# Designing a minibinder for a rhamnosyl O-methyltransferase

The target, from the *Diacronema lutheri* rhamnosyl O-methyltransferase: MAMLVLVASVRGLSGPVTRFEGRRFVPYDERSPRSALSSELVDMLNAKKRTNMNWRGVPMLKSPFDACILIELLRELHPATVIELGALAGGSALFIADQLKALSISPSHVYSIDNSVERLHPNALRAQLTHNLSFVPADARDLGAILTDEFMAQLPHPILVLEDAHVNVVGVLQWFDRHLHAGDYVIIEDTVDTQKANAVSHFLSLQPTGKYAVDAHLCDYFGPNACWCPNSFLRRMRD

The starting 68-residue binder: MKDIDDLTDDELFDANLEDFPPEAQKKLKKLYKKYRPFLKNGDSSPEARKQFAEYVKKIVKVLEEADQ

Modelled complex:
Amino acid sequence: MAMLVLVASVRGLSGPVTRFEGRRFVPYDERSPRSALSSELVDMLNAKKRTNMNWRGVPMLKSPFDACILIELLRELHPATVIELGALAGGSALFIADQLKALSISPSHVYSIDNSVERLHPNALRAQLTHNLSFVPADARDLGAILTDEFMAQLPHPILVLEDAHVNVVGVLQWFDRHLHAGDYVIIEDTVDTQKANAVSHFLSLQPTGKYAVDAHLCDYFGPNACWCPNSFLRRMRD
Amino acid sequence: MKDIDDLTDDELFDANLEDFPPEAQKKLKKLYKKYRPFLKNGDSSPEARKQFAEYVKKIVKVLEEADQ
Repeated sequence: MAMLVLVASVRGLSGPVTRFEGRRFVPYDERSPRSALSSELVDMLNAKKRTNMNWRGVPMLKSPFDACILIELLRELHPATVIELGALAGGSALFIADQLKALSISPSHVYSIDNSVERLHPNALRAQLTHNLSFVPADARDLGAILTDEFMAQLPHPILVLEDAHVNVVGVLQWFDRHLHAGDYVIIEDTVDTQKANAVSHFLSLQPTGKYAVDAHLCDYFGPNACWCPNSFLRRMRD
Repeated sequence: MKDIDDLTDDELFDANLEDFPPEAQKKLKKLYKKYRPFLKNGDSSPEARKQFAEYVKKIVKVLEEADQ
């Protein structure tokens, strides 16, 4: 009877659909840029995330795929410091701060950096008083003026960096590279955009081989590069 | 609503207020107008940081009053 075979097949599965069986941390040049998401689906979700996606009423421009992947990363990495470049309305920063609190990841702090803090939603601003969250006005072309070497040296690791400002991308990544340690993590947002993907590729071409690796487990969590950060969940592999 | 990337800063701020009671919206917009010169262009001077901290305190007070 076919029922016995089907039951046995289901019992053989031991985890989520995206259970990773291969090498997790893979050189960038070994990764295919191909995504399981069709261009039609990407276009539709881009339109909806810009108009509908929010966290507690605060605009948060993340796909549901990326938001879910980020929750898993936070749980696994247990970051003591999160630095986000590109705050916009503050929804992503509030989301991260809420997840750290819900996951009992402590001590921890979120620094959300933007050229403008005038666009921040009132609920995000209030969260500075109830969460370990700070919005920091700064120019991405001169981060060292505010995130000084002394300030950065005192930050507890692991550090998670999210690059979502799209300004001086290579320069920003090179600047953080001087401060990150083995075990730290970098997400470069929206590498579905070719220009942004080229910036990541260029940055990595300037690095010693093996200093950063693509986290294939997270990039492929819902299928090959089924996210808005194809090949741009990066683990710092060494000092 | 427009694509959020196409909104001016004023338009985004107005959209951020839509879910608050009308009385709170009025107070929040007044605070925004007063403090916005200090909240842009990456200004991290001691004066801008002081004004941002004051802005946050006053925003929170309006929200606390609205919650009552």

The target site includes Arg50 beside hydrophobic Leu61, a loop from Asn115 to His121, a helix bearing Pro122, Leu125 and Arg126, and a patch around Pro137. All structures and outcomes here are computed, so experiments might disagree. Each step starts from the running best, and only improvements carry forward.

## Proline in place of Asp3

Problem: Is the binder predicted to be worse with proline here?

Solution: No, it is predicted to bind better, and becomes the running best. This loop position gives up its salt bridge to target Arg50 but stays in contact. Binder Asp6 gains a bridge to that arginine and Asp5 reaches target Leu61, so proline's rigid ring may help arrange its neighbours.

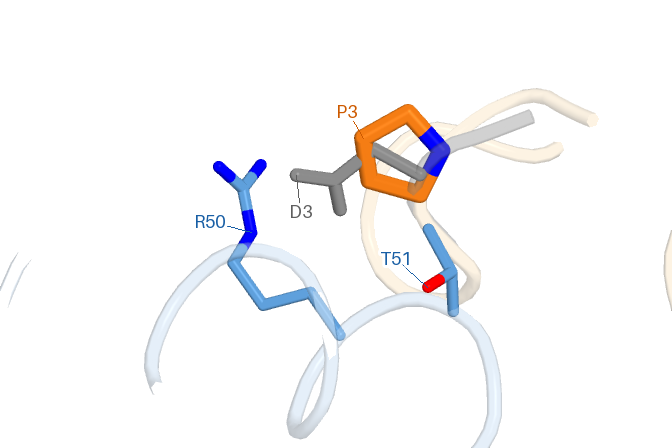
Proline (orange) in place of Asp3 (gray), with target Arg50 and Thr51 (blue). Throughout, dashed lines are the polar contacts of just the one model drawn; the description keeps to bonds found in a majority of the models.

## Valine in place of Leu63

Problem: Where does this variant land relative to the running best?

Solution: On par, by prediction. In the binder's third helix, the shorter side chain lets go of target Pro122 but still meets Arg126, which apparently suffices.

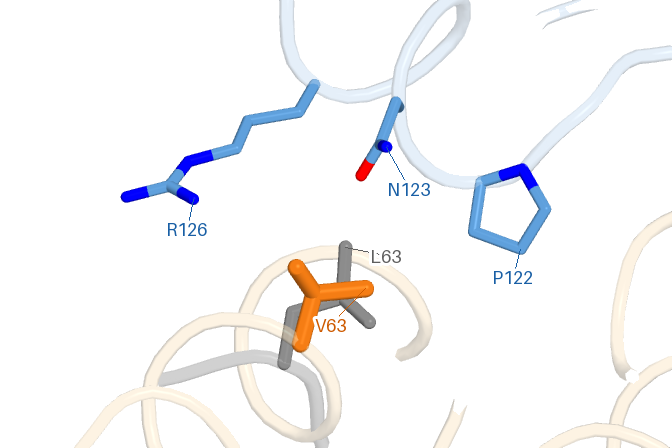
Valine in place of Leu63, with target Pro122, Asn123 and Arg126.

## Glutamate in place of Ile4

Problem: What does glutamate here do to complex formation?

Solution: Complex formation is predicted to be disfavoured. Isoleucine lies against target Arg50, Thr51 and Leu61, with a backbone hydrogen bond to Arg50. Glutamate merely touches Arg50, and binder Asp5 loses its salt bridge. A hydrophobic anchor seems more useful here than another negative charge.

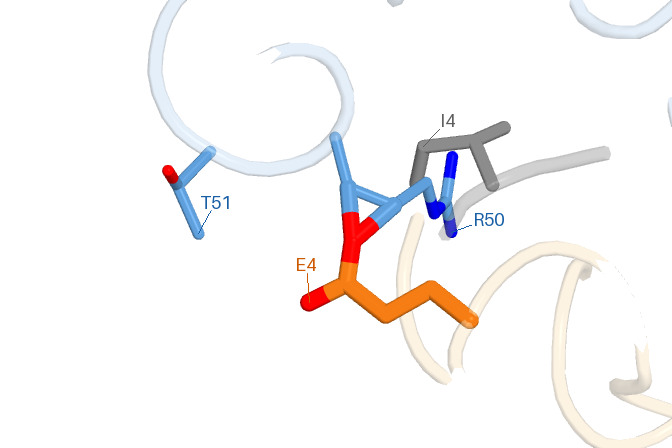
Glutamate in place of Ile4, overlaid, with target Arg50 and Thr51.

## Glycine in place of Lys2, tyrosine in place of Ser44, asparagine in place of Leu63

Problem: Gain, loss or no change?

Solution: A large predicted loss. Gly2, like the lysine, only grazes the target. Tyr44 spreads further around target Pro137, and Asn63 hydrogen-bonds to the target helix, but binder Leu39, Asn41 and Gly42 lose backbone bonds to the target loop. That lost pairing may outweigh the additions, though no single change can be blamed.

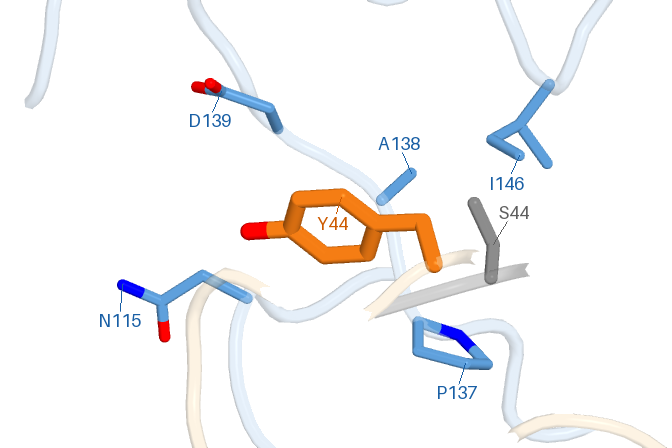
Tyrosine in place of Ser44, with target Asn115, Pro137 and Ile146.

## Valine in place of Ile4

Problem: Does valine here make the binder bind better?

Solution: No, predicted binding stays about the same. Valine trades target Thr51 for Pro59 while keeping Leu61 and the backbone bond to Arg50. Unlike glutamate, it preserves the position's hydrophobic character.

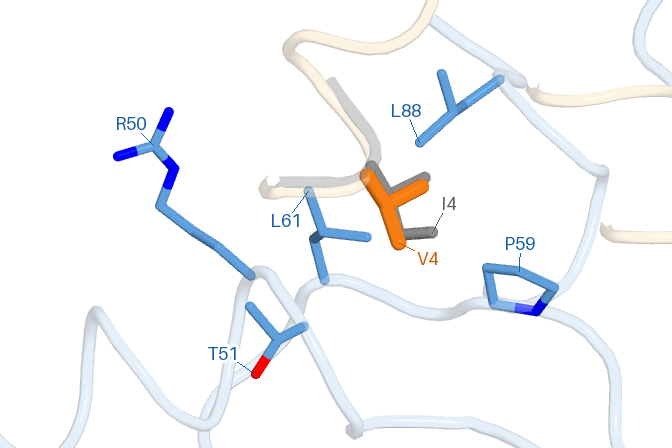
Valine in place of Ile4, with target Arg50, Pro59 and Leu61.

## Serine in place of Asp10 and Asp43, isoleucine in place of Leu63

Problem: How do these changes affect recognition of the target?

Solution: Predicted recognition looks essentially the same. Ser10 removes a negative charge near target Glu118, Ser43 still only brushes target Pro137, and Ile63 keeps leucine's contacts. Any relief from repulsion brings no net benefit in this combination.

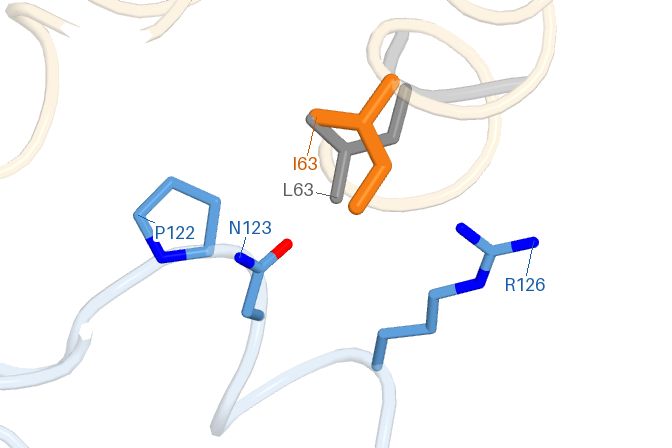
Isoleucine in place of Leu63, with target Pro122, Asn123 and Arg126.

## Leucine in place of Ile4, isoleucine in place of Phe13, valine in place of Leu63

Problem: Is this a worse binder than the running best?

Solution: No, it is predicted to bind about the same. Leu4 adds target Pro59 and Ile13 settles against target Glu118, while Val63 loosens its hold on the target helix. These small shifts may cancel.

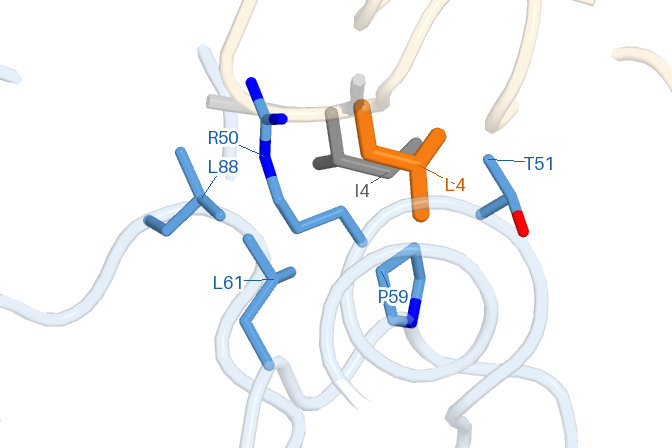
Leucine in place of Ile4, with target Arg50, Pro59 and Leu61.

## Serine in place of Asp9, asparagine in place of Ser44, aspartate in place of Glu64

Problem: Where does this trio land relative to the running best?

Solution: Above it in predicted binding, so all three changes carry forward. Ser9 gives up a salt bridge to target Arg119 but removes a like charge beside Glu118. Asn44 hydrogen-bonds to the backbone of target Pro137, which serine simply touched. Asp64 forms a salt bridge with target Arg126, where glutamate had no steady contact. Any of these could contribute.

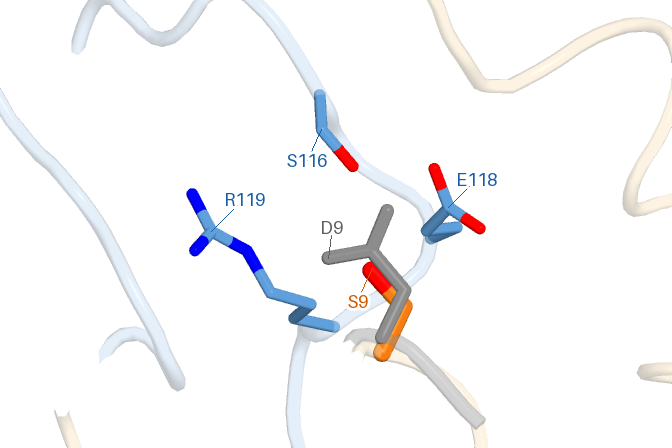
Serine in place of Asp9, with target Ser116, Glu118 and Arg119.

## Tyrosine in place of Leu63

Problem: What do you predict for complex formation with tyrosine here?

Solution: It is predicted to be disfavoured. Tyrosine hydrogen-bonds to target Asn123 but leaves Pro122, and target Arg126 loses both its hydrogen bond to this position's backbone and its salt bridge to binder Asp67. Valine also left Pro122, without penalty, so the ring's bulk is the likelier cause.

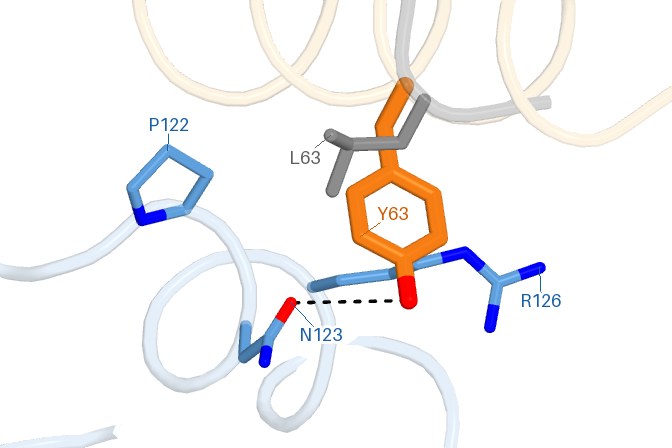
Tyrosine in place of Leu63, with target Pro122, Asn123 and Arg126.

## Phenylalanine in place of Ile4 and Leu39, methionine in place of Asp6

Problem: Gain, loss or no change from this set?

Solution: A large predicted loss. The binder shifts, and none of the new residues holds a steady contact. Gone are the Ile4 anchor, the Asp6 bridge to target Arg50, and Leu39's backbone pairing with target Val117 and Glu118. The rings may fit poorly, but the effects cannot be separated.

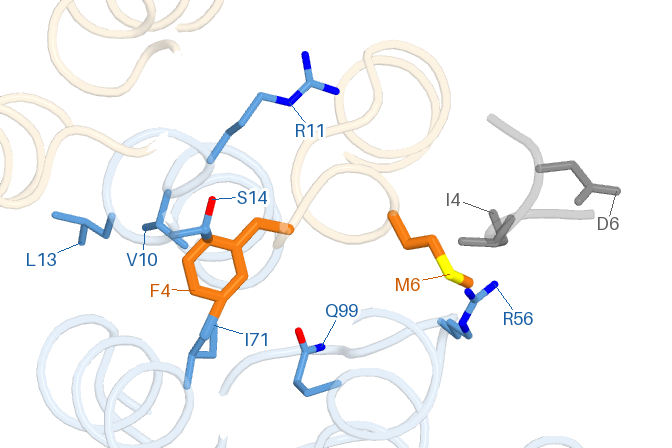
Phenylalanine in place of Ile4 and methionine in place of Asp6, overlaid, with target Val10, Arg11, Arg56 and Ile71.

## Leucine in place of Ile4, proline in place of Arg49, tryptophan in place of Phe52

Problem: Does this combination improve binding?

Solution: No, predicted binding is far worse. Leu4 keeps the backbone bond to target Arg50, and Pro49, like arginine, has no steady contact. Trp52 loses target Phe135, while binder Gly42 loses its bonds to target Asn115. Leu4 was tolerated earlier, so suspicion falls on proline in a helix, tryptophan's size, or both.

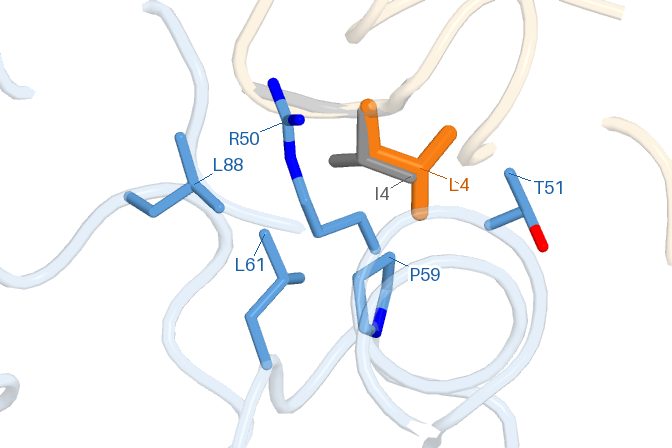
Leucine in place of Ile4, with target Arg50, Thr51 and Leu61.

## Arginine in place of Ile59

Problem: How does arginine here affect recognition?

Solution: Predicted recognition suffers greatly. Isoleucine rests against target Pro122 and Leu125. Arginine retains only Leu125, which binder Tyr55 no longer touches. A long, charged side chain probably suits this nonpolar surface poorly.

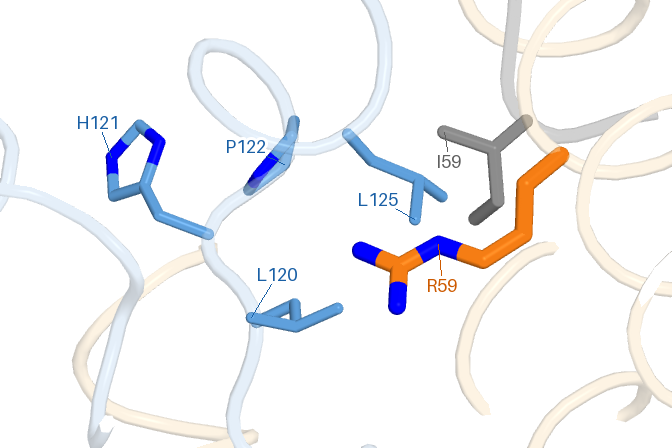
Arginine in place of Ile59, with target Pro122 and Leu125.

## Phenylalanine in place of Arg49

Problem: Is the binder worse with phenylalanine here?

Solution: No, it is expected to bind about the same. The ring reaches target Pro137 and Ile146, where arginine made no lasting contact. The contacts do not explain why this brings no gain.

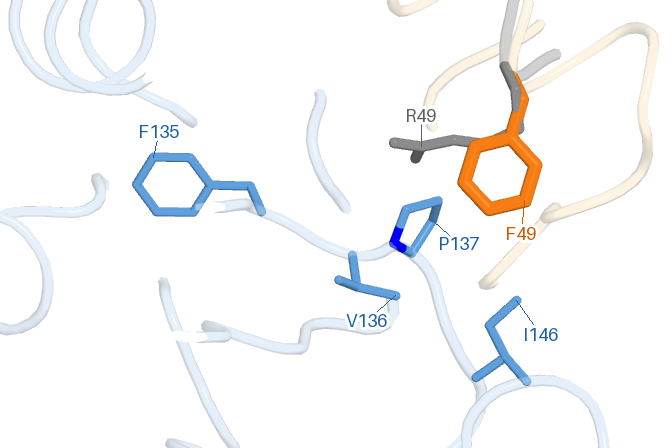
Phenylalanine in place of Arg49, with target Pro137 and Ile146.

## Isoleucine in place of Asn44

Problem: Where does the isoleucine variant land relative to the running best?

Solution: Far below it, by prediction. The binder sits differently, with Ile44 only skimming target Ala145 and Thr148. Its side chain cannot supply asparagine's hydrogen bond to target Pro137. Since serine also supported the original arrangement, this binder loop seems to prefer a small polar residue.

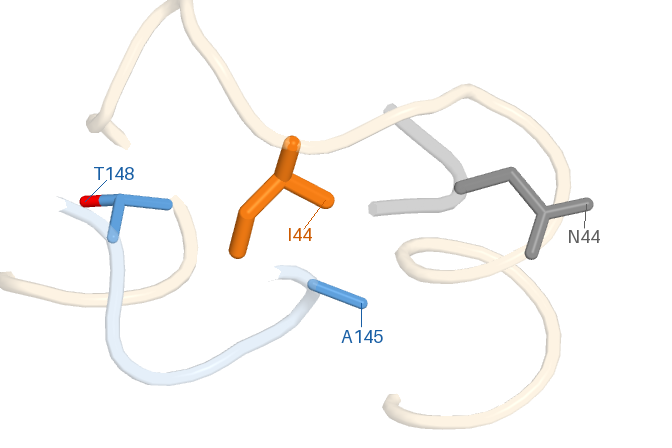
Isoleucine in place of Asn44, overlaid, with target Ala145 and Thr148.

## Tyrosine in place of Phe20

Problem: What happens to complex formation with this added hydroxyl?

Solution: It is predicted to be unaffected. The ring stays against target His121 and Pro122, and tyrosine adds hydrogen bonds to target Asn123. These may merely replace bonds to water.

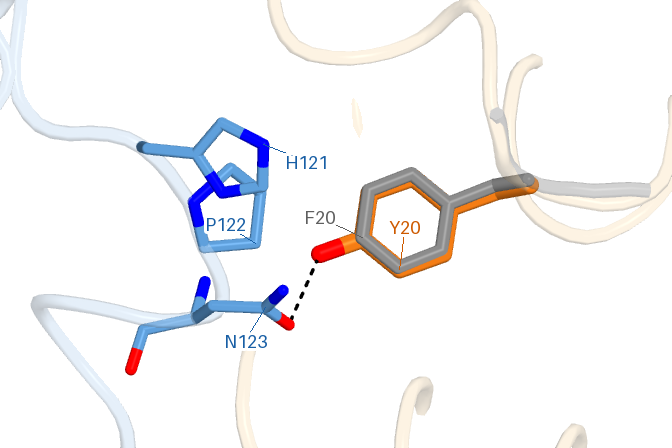
Tyrosine in place of Phe20, with target His121, Pro122 and Asn123.

## Valine in place of Ile4 and Leu63, lysine in place of Glu23

Problem: Gain, loss or no change in this step?

Solution: No change is predicted. Val4 keeps isoleucine's contacts and adds target Pro59, while Val63 touches only target Arg126. Binder position 23 has no steady contact with either charge.

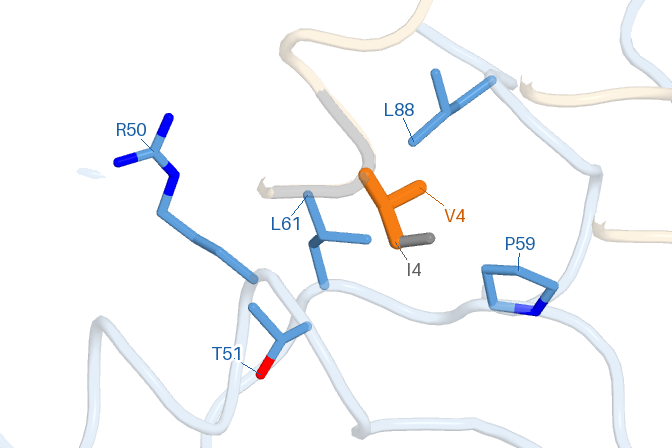
Valine in place of Ile4, with target Thr51, Pro59 and Leu61.

## Valine in place of Ile4, lysine in place of Arg36, alanine in place of Val60

Problem: Do these changes strengthen binding?

Solution: No, modelled binding stays about the same. Val4 again holds the anchor, and Lys36 preserves arginine's salt bridge to target Glu118. Ala60 keeps target Arg126 but loses Leu129, which appears dispensable here.

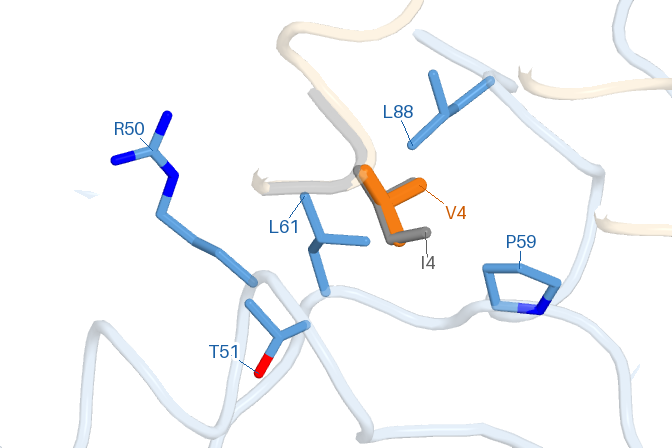
Valine in place of Ile4, with target Arg50, Leu61 and Leu88.

## Aspartate in place of Pro3, glutamate in place of Asp5, alanine in place of Val60

Problem: How does recognition respond to this set?

Solution: It looks essentially the same in the prediction. Asp3 still touches target Arg50 and Glu5 keeps the salt bridge to it, although binder Asp6 loses its own. Ala60 again leaves target Leu129. In this company, proline seems unnecessary despite its earlier benefit.

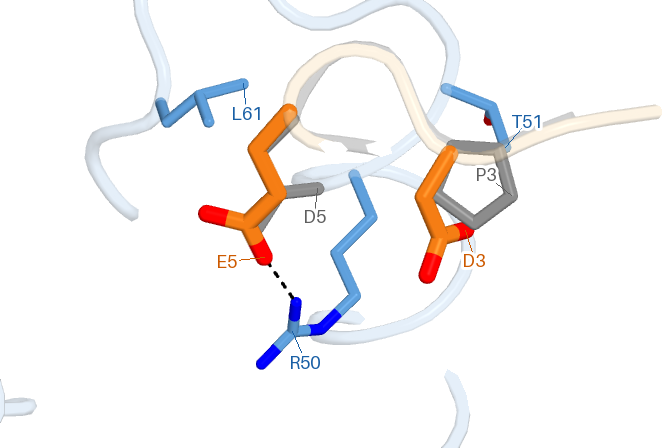
Glutamate in place of Asp5 and aspartate in place of Pro3, with target Arg50, Thr51 and Leu61.

## What this target wants

The best design overall: MKPIDDLTSDELFDANLEDFPPEAQKKLKKLYKKYRPFLKNGDNSPEARKQFAEYVKKIVKVLDEADQ

It carries Pro3, Ser9, Asn44 and Asp64, and is predicted to bind far better than the start, with a confidently modelled interface.

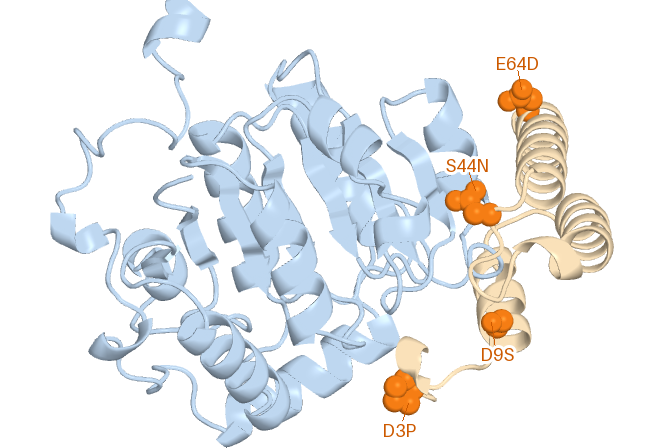
The final complex, with the target pale blue, the binder pale orange and changed side chains as orange spheres.

The predictions favour an aliphatic residue at binder position 4 against target Leu61, with acidic neighbours facing target Arg50. They favour backbone pairing of binder Leu39, Asn41 and Gly42 with the target loop, and a small polar residue at binder position 44 beside target Pro137.

Around target Pro122 and Leu125, the favoured face is hydrophobic, with binder Ile59 supported by Phe20, Phe52, Tyr55 and an aliphatic residue at 63. The best design also matches charges, offering acids at 64 and 67 to target Arg126, and neutral Ser9 and basic Arg36 to target Glu118.

The predictions argue against glutamate at binder position 4, isoleucine at 44, arginine at 59 and tyrosine at 63. Extra contacts alone do not ensure a predicted gain, especially when the backbone pairing is disturbed.